# Tuning a minibinder against a DUF2513 domain-containing protein

The target is a DUF2513 domain-containing protein from Methanogenium.

Target sequence: MKRDMDLIRKILLNIDACEHNDAISGMQIDRYSHQEIAYHVMLLNEAGIIKAKIVCDEGSKIPQEYVIYSITREGYAFLDAFADERLWKKATKVIGDIGDAPIHLVIPLFMELIKAHVI

Starting binder: NKEEEKNEKHEEKLSKIRLKLLREVMKALSKDEEFEKKFKELEKFLEKRIRKVTSEELVKFLVKLIRKAVKEKLNFDEIAEEVKNFLESKQ

A model of the two together, with the target as the first chain:
């Protein structure tokens, strides 16, 4: 399963659009499969961007289900910085395809680029 | 053998990606109208040394570089010195 940073942003936007404190599962995002979404929810949880429960079937490396409880303080800082799609696109253009670096390192790089007002 | 050639092509691809990331961050930070000319003079130094740096090490360094460059208002020459010192430390 390949990491997709646009999906990371869309997941956060979808969580934030929910107007209540109820836990989230079964999110629908155009052109992304349930498994793609669950995988990225797992990545966000591991990076401390959200708090979620991840459910993997026996022997599967790819999560099958999830329950999202909240976005963390770090998660909101990231979301607030990149709610503007134009800034997001500029940041992804600078960072490019550094897919072999783990997401918990890449997210701070995104944050520092926007905070620096250099893009 | 084919496995060794495949690994070399993979490492070359990663090195190019890492160099491009480094270049783009330096360009964004310096905001130097002569960036392309100045960077070209540095490029061979970087190409030779970036092969010894992992993507994780590079990303961690770039976060620190951005913070320092903004706080201290570093120009191109000062940013380049930070990059040279980082890469030398990894040799």
């Amino acid at each position: 399963m390949k990491r997709d940073m646009d999906l990371i942003r869309k997941i956060l936007l979808n969580i934030d659009a929910c107007e209540h404190n109820d836990a989230i599962s079964g999110m629908q995002i155009d052109r992304y499969s349930h498994q793609e979404i669950a995988y990225h929810v797992m990545l966000l949880n591991e990076a401390g961007i959200i708090k979620a429960k991840i459910v993997c079937d026996e022997g599967s490396k790819i999560p099958q289900e999830y329950v999202i409880y909240s976005i963390t303080r770090e998660g909101y800082a990231f979301l607030d910085a990149f709610a503007d799609e134009r800034l997001w696109k500029k940041a992804t253009k600078v960072i490019g395809d550094i897919g072999d670096a783990p997401i918990h390192l890449v997210i701070p790089l995104f944050m520092e680029l926007i905070k620096a007002h250099v893009i | 053998n084919k496995e060794e050639e495949k690994n070399e092509k993979h490492e070359e691809k990663l090195s190019k990606i890492r160099l491009k990331l480094l270049r783009e961050v330096m360009k964004a930070l310096s905001k130097d109208e002569e960036f392309e000319k100045k960077f070209k003079e540095l490029e061979k130094f970087l190409e030779k040394r970036i092969r010894k740096v992992t993507s994780e090490e590079l990303v961690k360094f770039l976060v620190k570089l951005i913070r320092k460059a903004v706080k201290e208002k570093l120009n191109f020459d000062e940013i380049a010195e930070e990059v040279k010192n980082f890469l030398e430390s990894k040799q």

Every structure and binding effect here is a prediction model's informed guess, not a measurement.

## The binder's helix 1 and the following loop

Q: What are Lys6Glu and Ala28Val together likely to do to the starting design's binding?

A: Likely enhance it, so this variant becomes the current lead. On helix 1, Ala28 only grazes the target's Val118, whereas the larger valine packs against it, plausibly burying more nonpolar surface. Position 6 makes no steady contact either way, though neither mutation is tested alone. (Throughout, residues numbered 93 and above are the target's, and the rest are the binder's.)

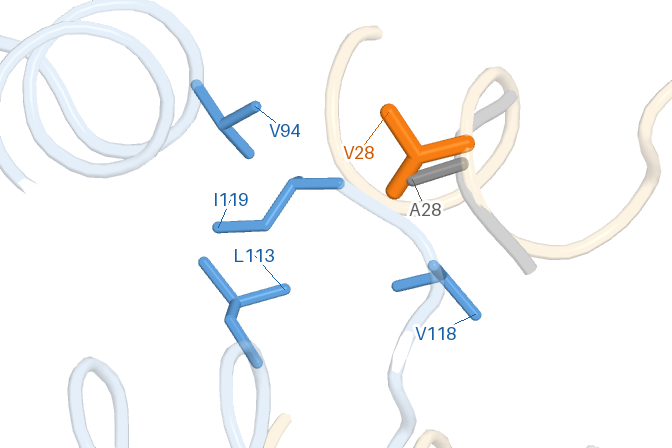
Ala28Val beside the target's Val94, Leu113, Val118 and Ile119, with old side chains gray, new ones orange and target residues blue in all close-ups. Only one of the repeated predictions is pictured each time, with dashes for its possible hydrogen bonds; a bond that most other predictions lack is treated as absent in the text.

Q: Hypothetically, would Leu14Met with Arg18Leu make the current lead worse at binding or better?

A: Far worse, the model predicts. Leu14 rests on the target's Asp100, and Arg18 forms a salt bridge with it. Methionine loses steady contact, while the uncharged leucine at 18 merely brushes Leu105. Asp100 probably needs its positive partner.

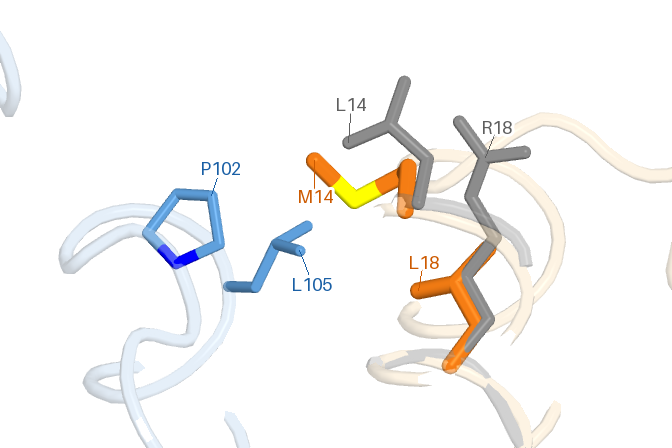
Leu14Met and Arg18Leu near the target's Pro102 and Leu105, with the old binder laid onto the new pose.

Q: Do Leu14Glu and Lys31Gln make this a weaker binder?

A: Yes, a much weaker one is predicted. Glu14 still meets Asp100, but brings negative charge up to negative charge, and the Arg18 salt bridge disappears, suggesting repulsion. In the loop, Gln31 keeps little of lysine's contact with Val118.

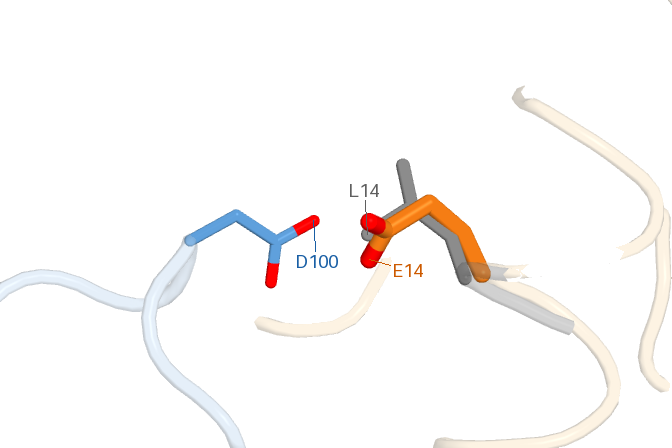
Leu14Glu beside the target's Asp100.

## The binder's helix 3 and its partner helix

Q: What's the likely effect of Lys60His with Leu62Asn?

A: Likely a large loss in binding. Lys60 lays its long side chain on the target's Leu105, a contact the shorter histidine does not hold. Position 62 hardly reaches Leu109 before or after, so a polar asparagine there may instead disturb the binder's own packing.

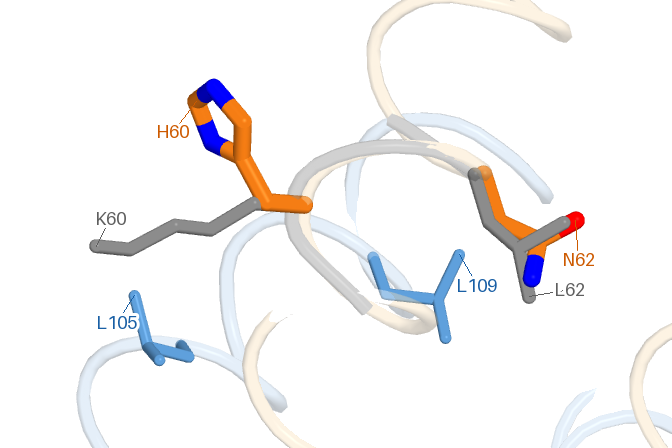
Lys60His and Leu62Asn with the target's Leu105 and Leu109.

Q: Does the Leu29Ile, Val70Arg variant show enhanced affinity over the current lead?

A: Yes, predicted affinity is enhanced, and both mutations carry forward into a new lead. Ile29 settles against Val118, which leucine only skims in the previous lead. On helix 3, Arg70 keeps valine's packing on Ala116 and adds hydrogen bonds to His117 and the backbone of Lys115. Its long stem and polar tip seem suited to this helix end, though either mutation could supply the gain.

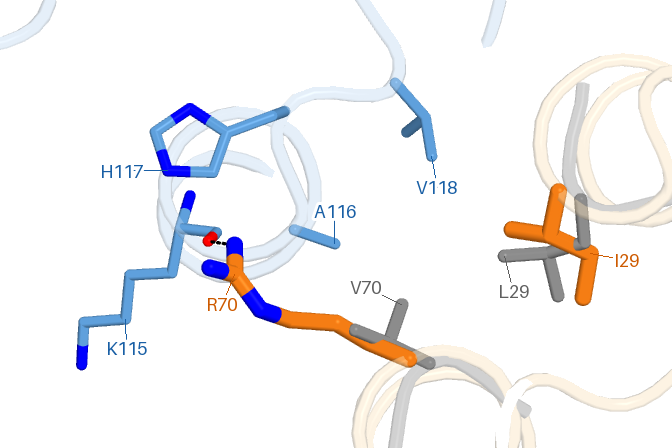
Val70Arg and Leu29Ile with the target's Lys115, Ala116, His117 and Val118.

Q: Suppose Glu24Leu and Glu56Lys are introduced. What happens to binding?

A: It probably weakens sharply. In the current lead, Glu24 lies against Val94, and Glu56 against Pro102 and Leu105. Removing one negative charge and reversing another leaves the model unable to place the binder reliably, so no new contacts can explain the result.

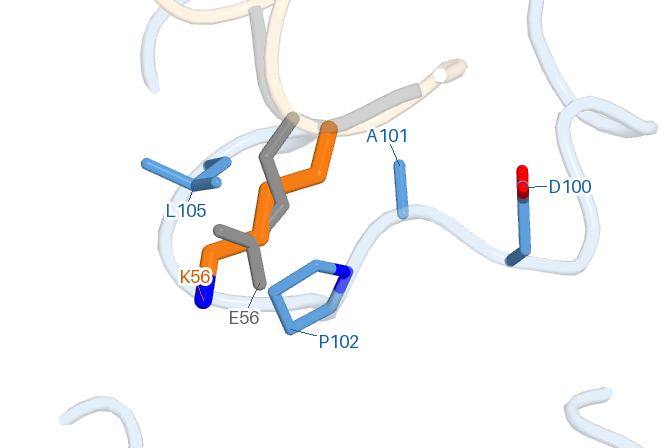
Glu56Lys with the target's Asp100, Ala101, Pro102 and Leu105.

## Around the target's Val94, Ile98 and Leu105

Q: What are Ile17Pro and Ile29Val likely to do to binding?

A: Likely diminish it greatly. Ile17 packs against Ile98, but proline only grazes it and Asp97, and may also bend helix 1. Val29, one carbon smaller than isoleucine, loses its hold on Val118.

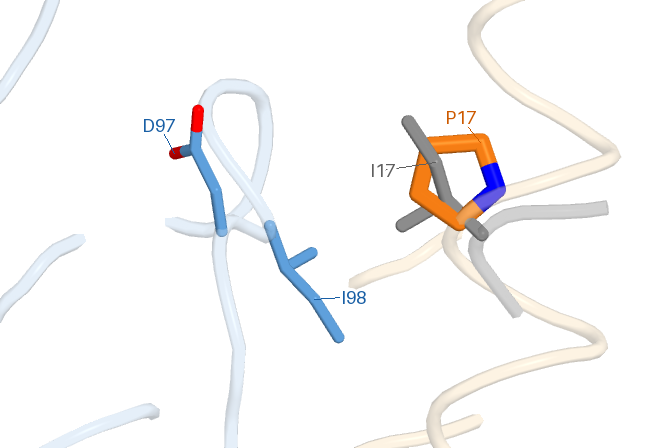
Ile17Pro beside the target's Asp97 and Ile98.

Q: Would Ile17Val with Leu21Ile make binding worse or better?

A: Far worse, by prediction. Val17 falls short of Ile98 and just brushes Asp97. Leu21 spans Ile95, Ile98 and Leu109, whereas isoleucine, branching nearer the backbone, misses Leu109. Both mutations stay hydrophobic, so reach and shape appear to matter here.

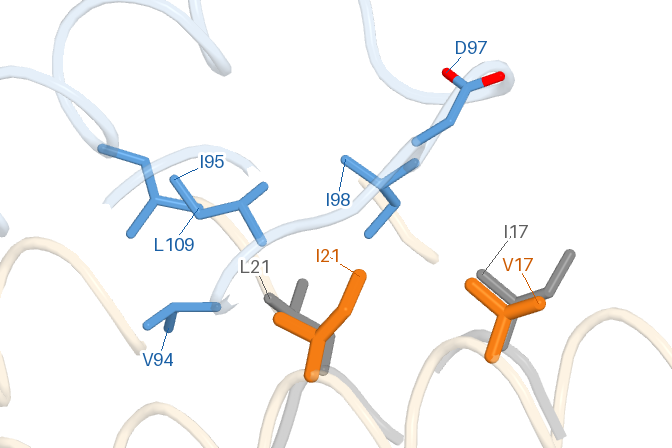
Leu21Ile and Ile17Val with the target's Val94, Ile95, Asp97, Ile98 and Leu109.

Q: Is the Glu56Val, Arg70Trp variant a weaker binder?

A: Yes, it is expected to be far weaker, and it docks differently. Val56 leaves Pro102 and Leu105 for Val118, while Trp70 gives up arginine's hydrogen bonds and lands on Pro102 and Leu105. Two new hydrophobic side chains may invite this competing arrangement.

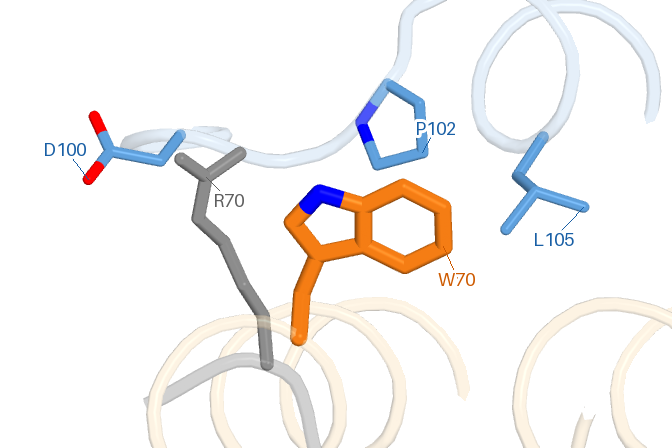
Arg70Trp with the target's Asp100, Pro102 and Leu105, the old binder laid onto the new pose.

Q: What's the likely effect of Leu21Phe with Val25Ile?

A: Likely a steep drop in binding. Phe21 meets the same three target residues as leucine, and position 25 still only skims Val94, now Leu113 too. However, Ile17 loses Ile98 and Val63 loses Glu112, so the added bulk may crowd out neighboring contacts.

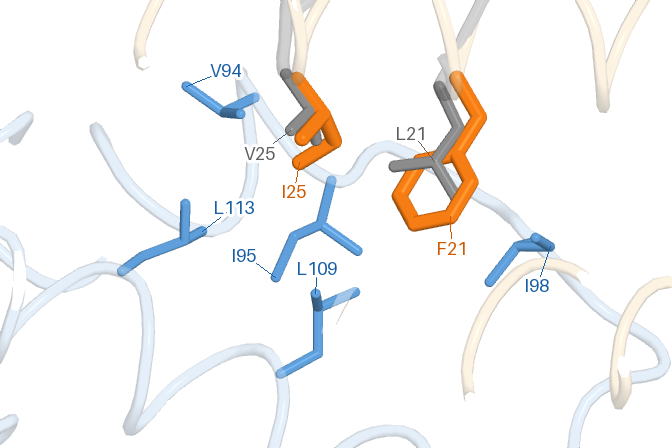
Leu21Phe and Val25Ile with the target's Val94, Ile95, Ile98, Leu109 and Leu113.

Q: Do Glu24Lys and Arg67Tyr enhance affinity over the current lead?

A: No, predicted affinity is diminished. Lys24 keeps the contact with Val94 and adds a hydrogen bond to the backbone of Lys93. On helix 3, neutral Tyr67 gives up arginine's salt bridge and most of its packing with Glu112. Arg70 pairs with Glu112 instead, apparently without making up the difference.

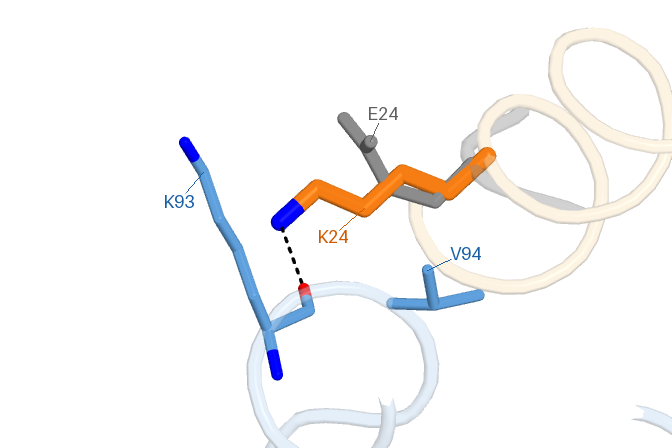
Glu24Lys beside the target's Lys93 and Val94.

Q: Suppose the binder carries Ile17Met and Leu21His. What happens to its binding?

A: It probably weakens. Met17 leaves Ile98 and scarcely reaches Asp97. His21 retains Ile95 and Ile98 and hydrogen-bonds to the Ile95 backbone, but loses Leu109. A polar ring may be a poor trade for leucine among these hydrophobic residues.

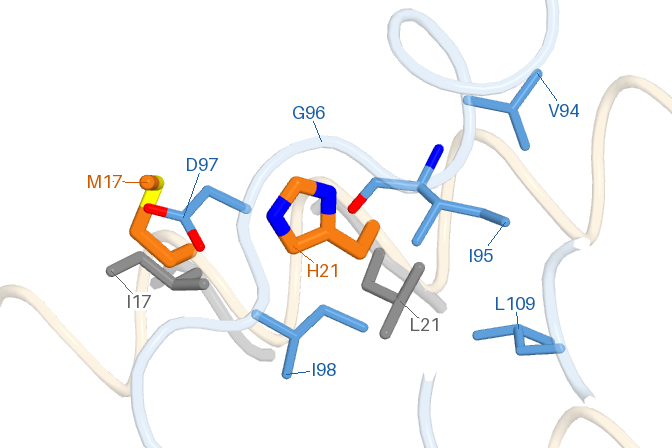
Leu21His and Ile17Met with the target's Val94, Ile95, Gly96, Asp97, Ile98 and Leu109.

## The target's Asp100 loop and C-terminal end

Q: What are Val28Ile and Glu56Gln likely to do to binding?

A: Likely diminish it severely. Val28 touches Val94 and Val118; the larger isoleucine exchanges Val118 for His117, and Arg70 comes off Ala116. Gln56 keeps glutamate's contacts with Pro102 and Leu105 but lacks its charge. These small shifts do not readily explain so large a loss.

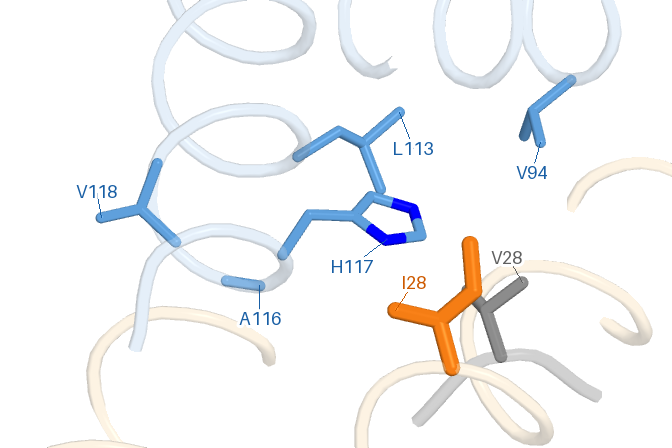
Val28Ile with the target's Val94, Leu113, Ala116, His117 and Val118.

Q: Would Lys31Ser with Ser55Lys leave binding worse or better?

A: Much worse in the model, and the binder shifts. Ser55, on helix 3, nestles against Ile98, Asp100 and Ala101 and hydrogen-bonds to Asp100. Lys55 replaces all this with a salt bridge to Asp100, while Arg18 loses its own, suggesting lysine is too long here. Ser31 drops lysine's faint contacts with His117 and Val118.

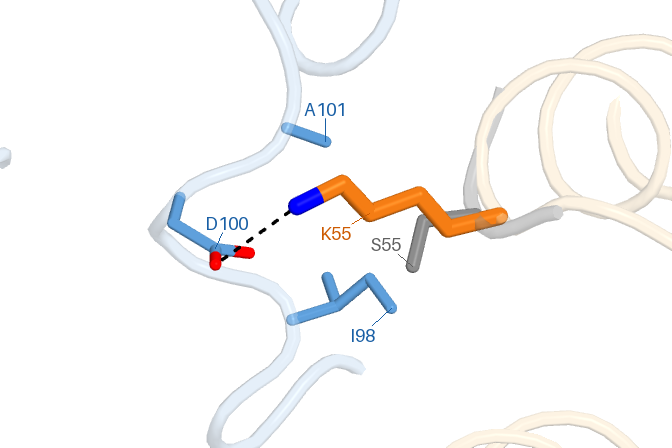
Ser55Lys with the target's Ile98, Asp100 and Ala101.

Q: Do Leu14His and Ile17Lys weaken the binder?

A: Yes, weaker binding is predicted. Lys17 trades packing on Ile98 for a salt bridge with Asp97. His14 loosens leucine's contact with Asp100, and the Arg18 salt bridge goes too. The new charge pair seems not to repay those losses.

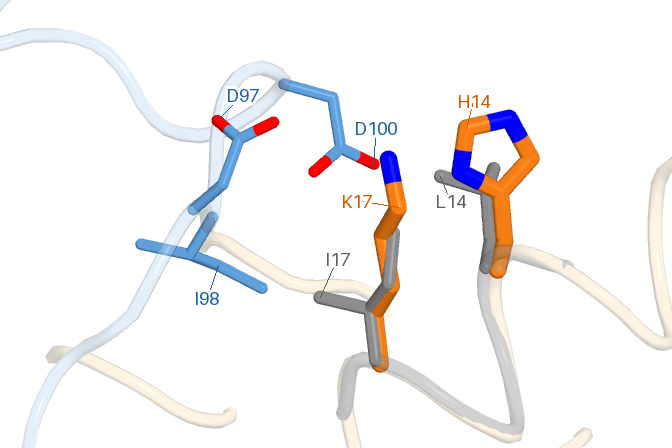
Ile17Lys and Leu14His with the target's Asp97, Ile98 and Asp100.

Q: What's the likely effect of Lys31Val with Arg70Leu?

A: Likely a large loss in binding. Leu70 still covers Ala116 but cannot make arginine's hydrogen bonds to Lys115 and His117, which suggests that packing alone is insufficient here. Val31 loses lysine's light touch on the target, and Val28 slips off Val94.

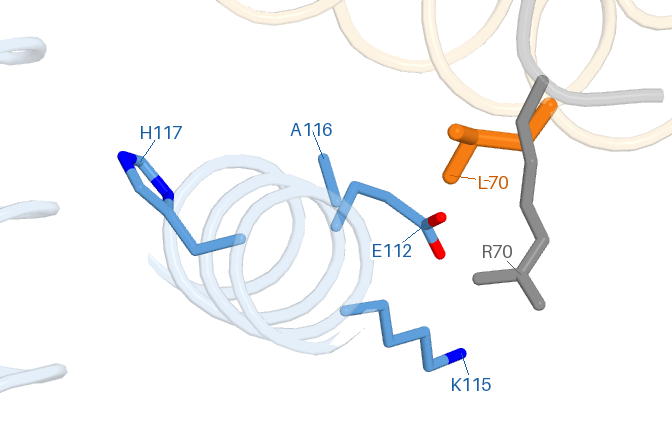
Arg70Leu with the target's Glu112, Lys115, Ala116 and His117.

## The whole interface

The best design carries Lys6Glu, Ala28Val, Leu29Ile and Val70Arg. It is predicted to bind far better than the starting design, with a confidently modelled interface.

Final sequence: NKEEEENEKHEEKLSKIRLKLLREVMKVISKDEEFEKKFKELEKFLEKRIRKVTSEELVKFLVKLIRKARKEKLNFDEIAEEVKNFLESKQ

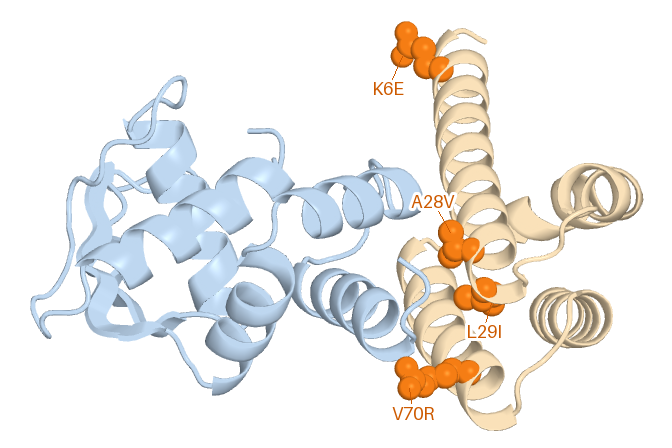
The final complex, with the target pale blue, the binder pale orange and side chains that differ from the start as orange spheres.

Because every variant pairs two mutations, single-position preferences are inferences. The predictions favor closely fitted aliphatic side chains on the target's hydrophobic surface: Ile17 on Ile98, Leu21 across Ile95, Ile98 and Leu109, and Val28 and Ile29 on Val118. From helix 3, Val59 and Val63 cover Leu105, Pro108 and Leu109, while Ile66 meets Glu112.

Around that patch, they favor Arg18, Leu14 and a small, hydrogen-bonding Ser55 at the target's Asp100, Arg67 opposite Glu112, and the long, polar Arg70 reaching Lys115 and His117. Long charged side chains also lend packing, with Glu24 on Val94 and Glu56 and Lys60 on Leu105.

The predictions argue against negative charge beside Asp100, proline within helix 1, reshaping positions 17 and 21, bulk at 55, and hydrophobic replacements for the arginines. They also caution against buying a new salt bridge or hydrogen bond at the cost of existing packing.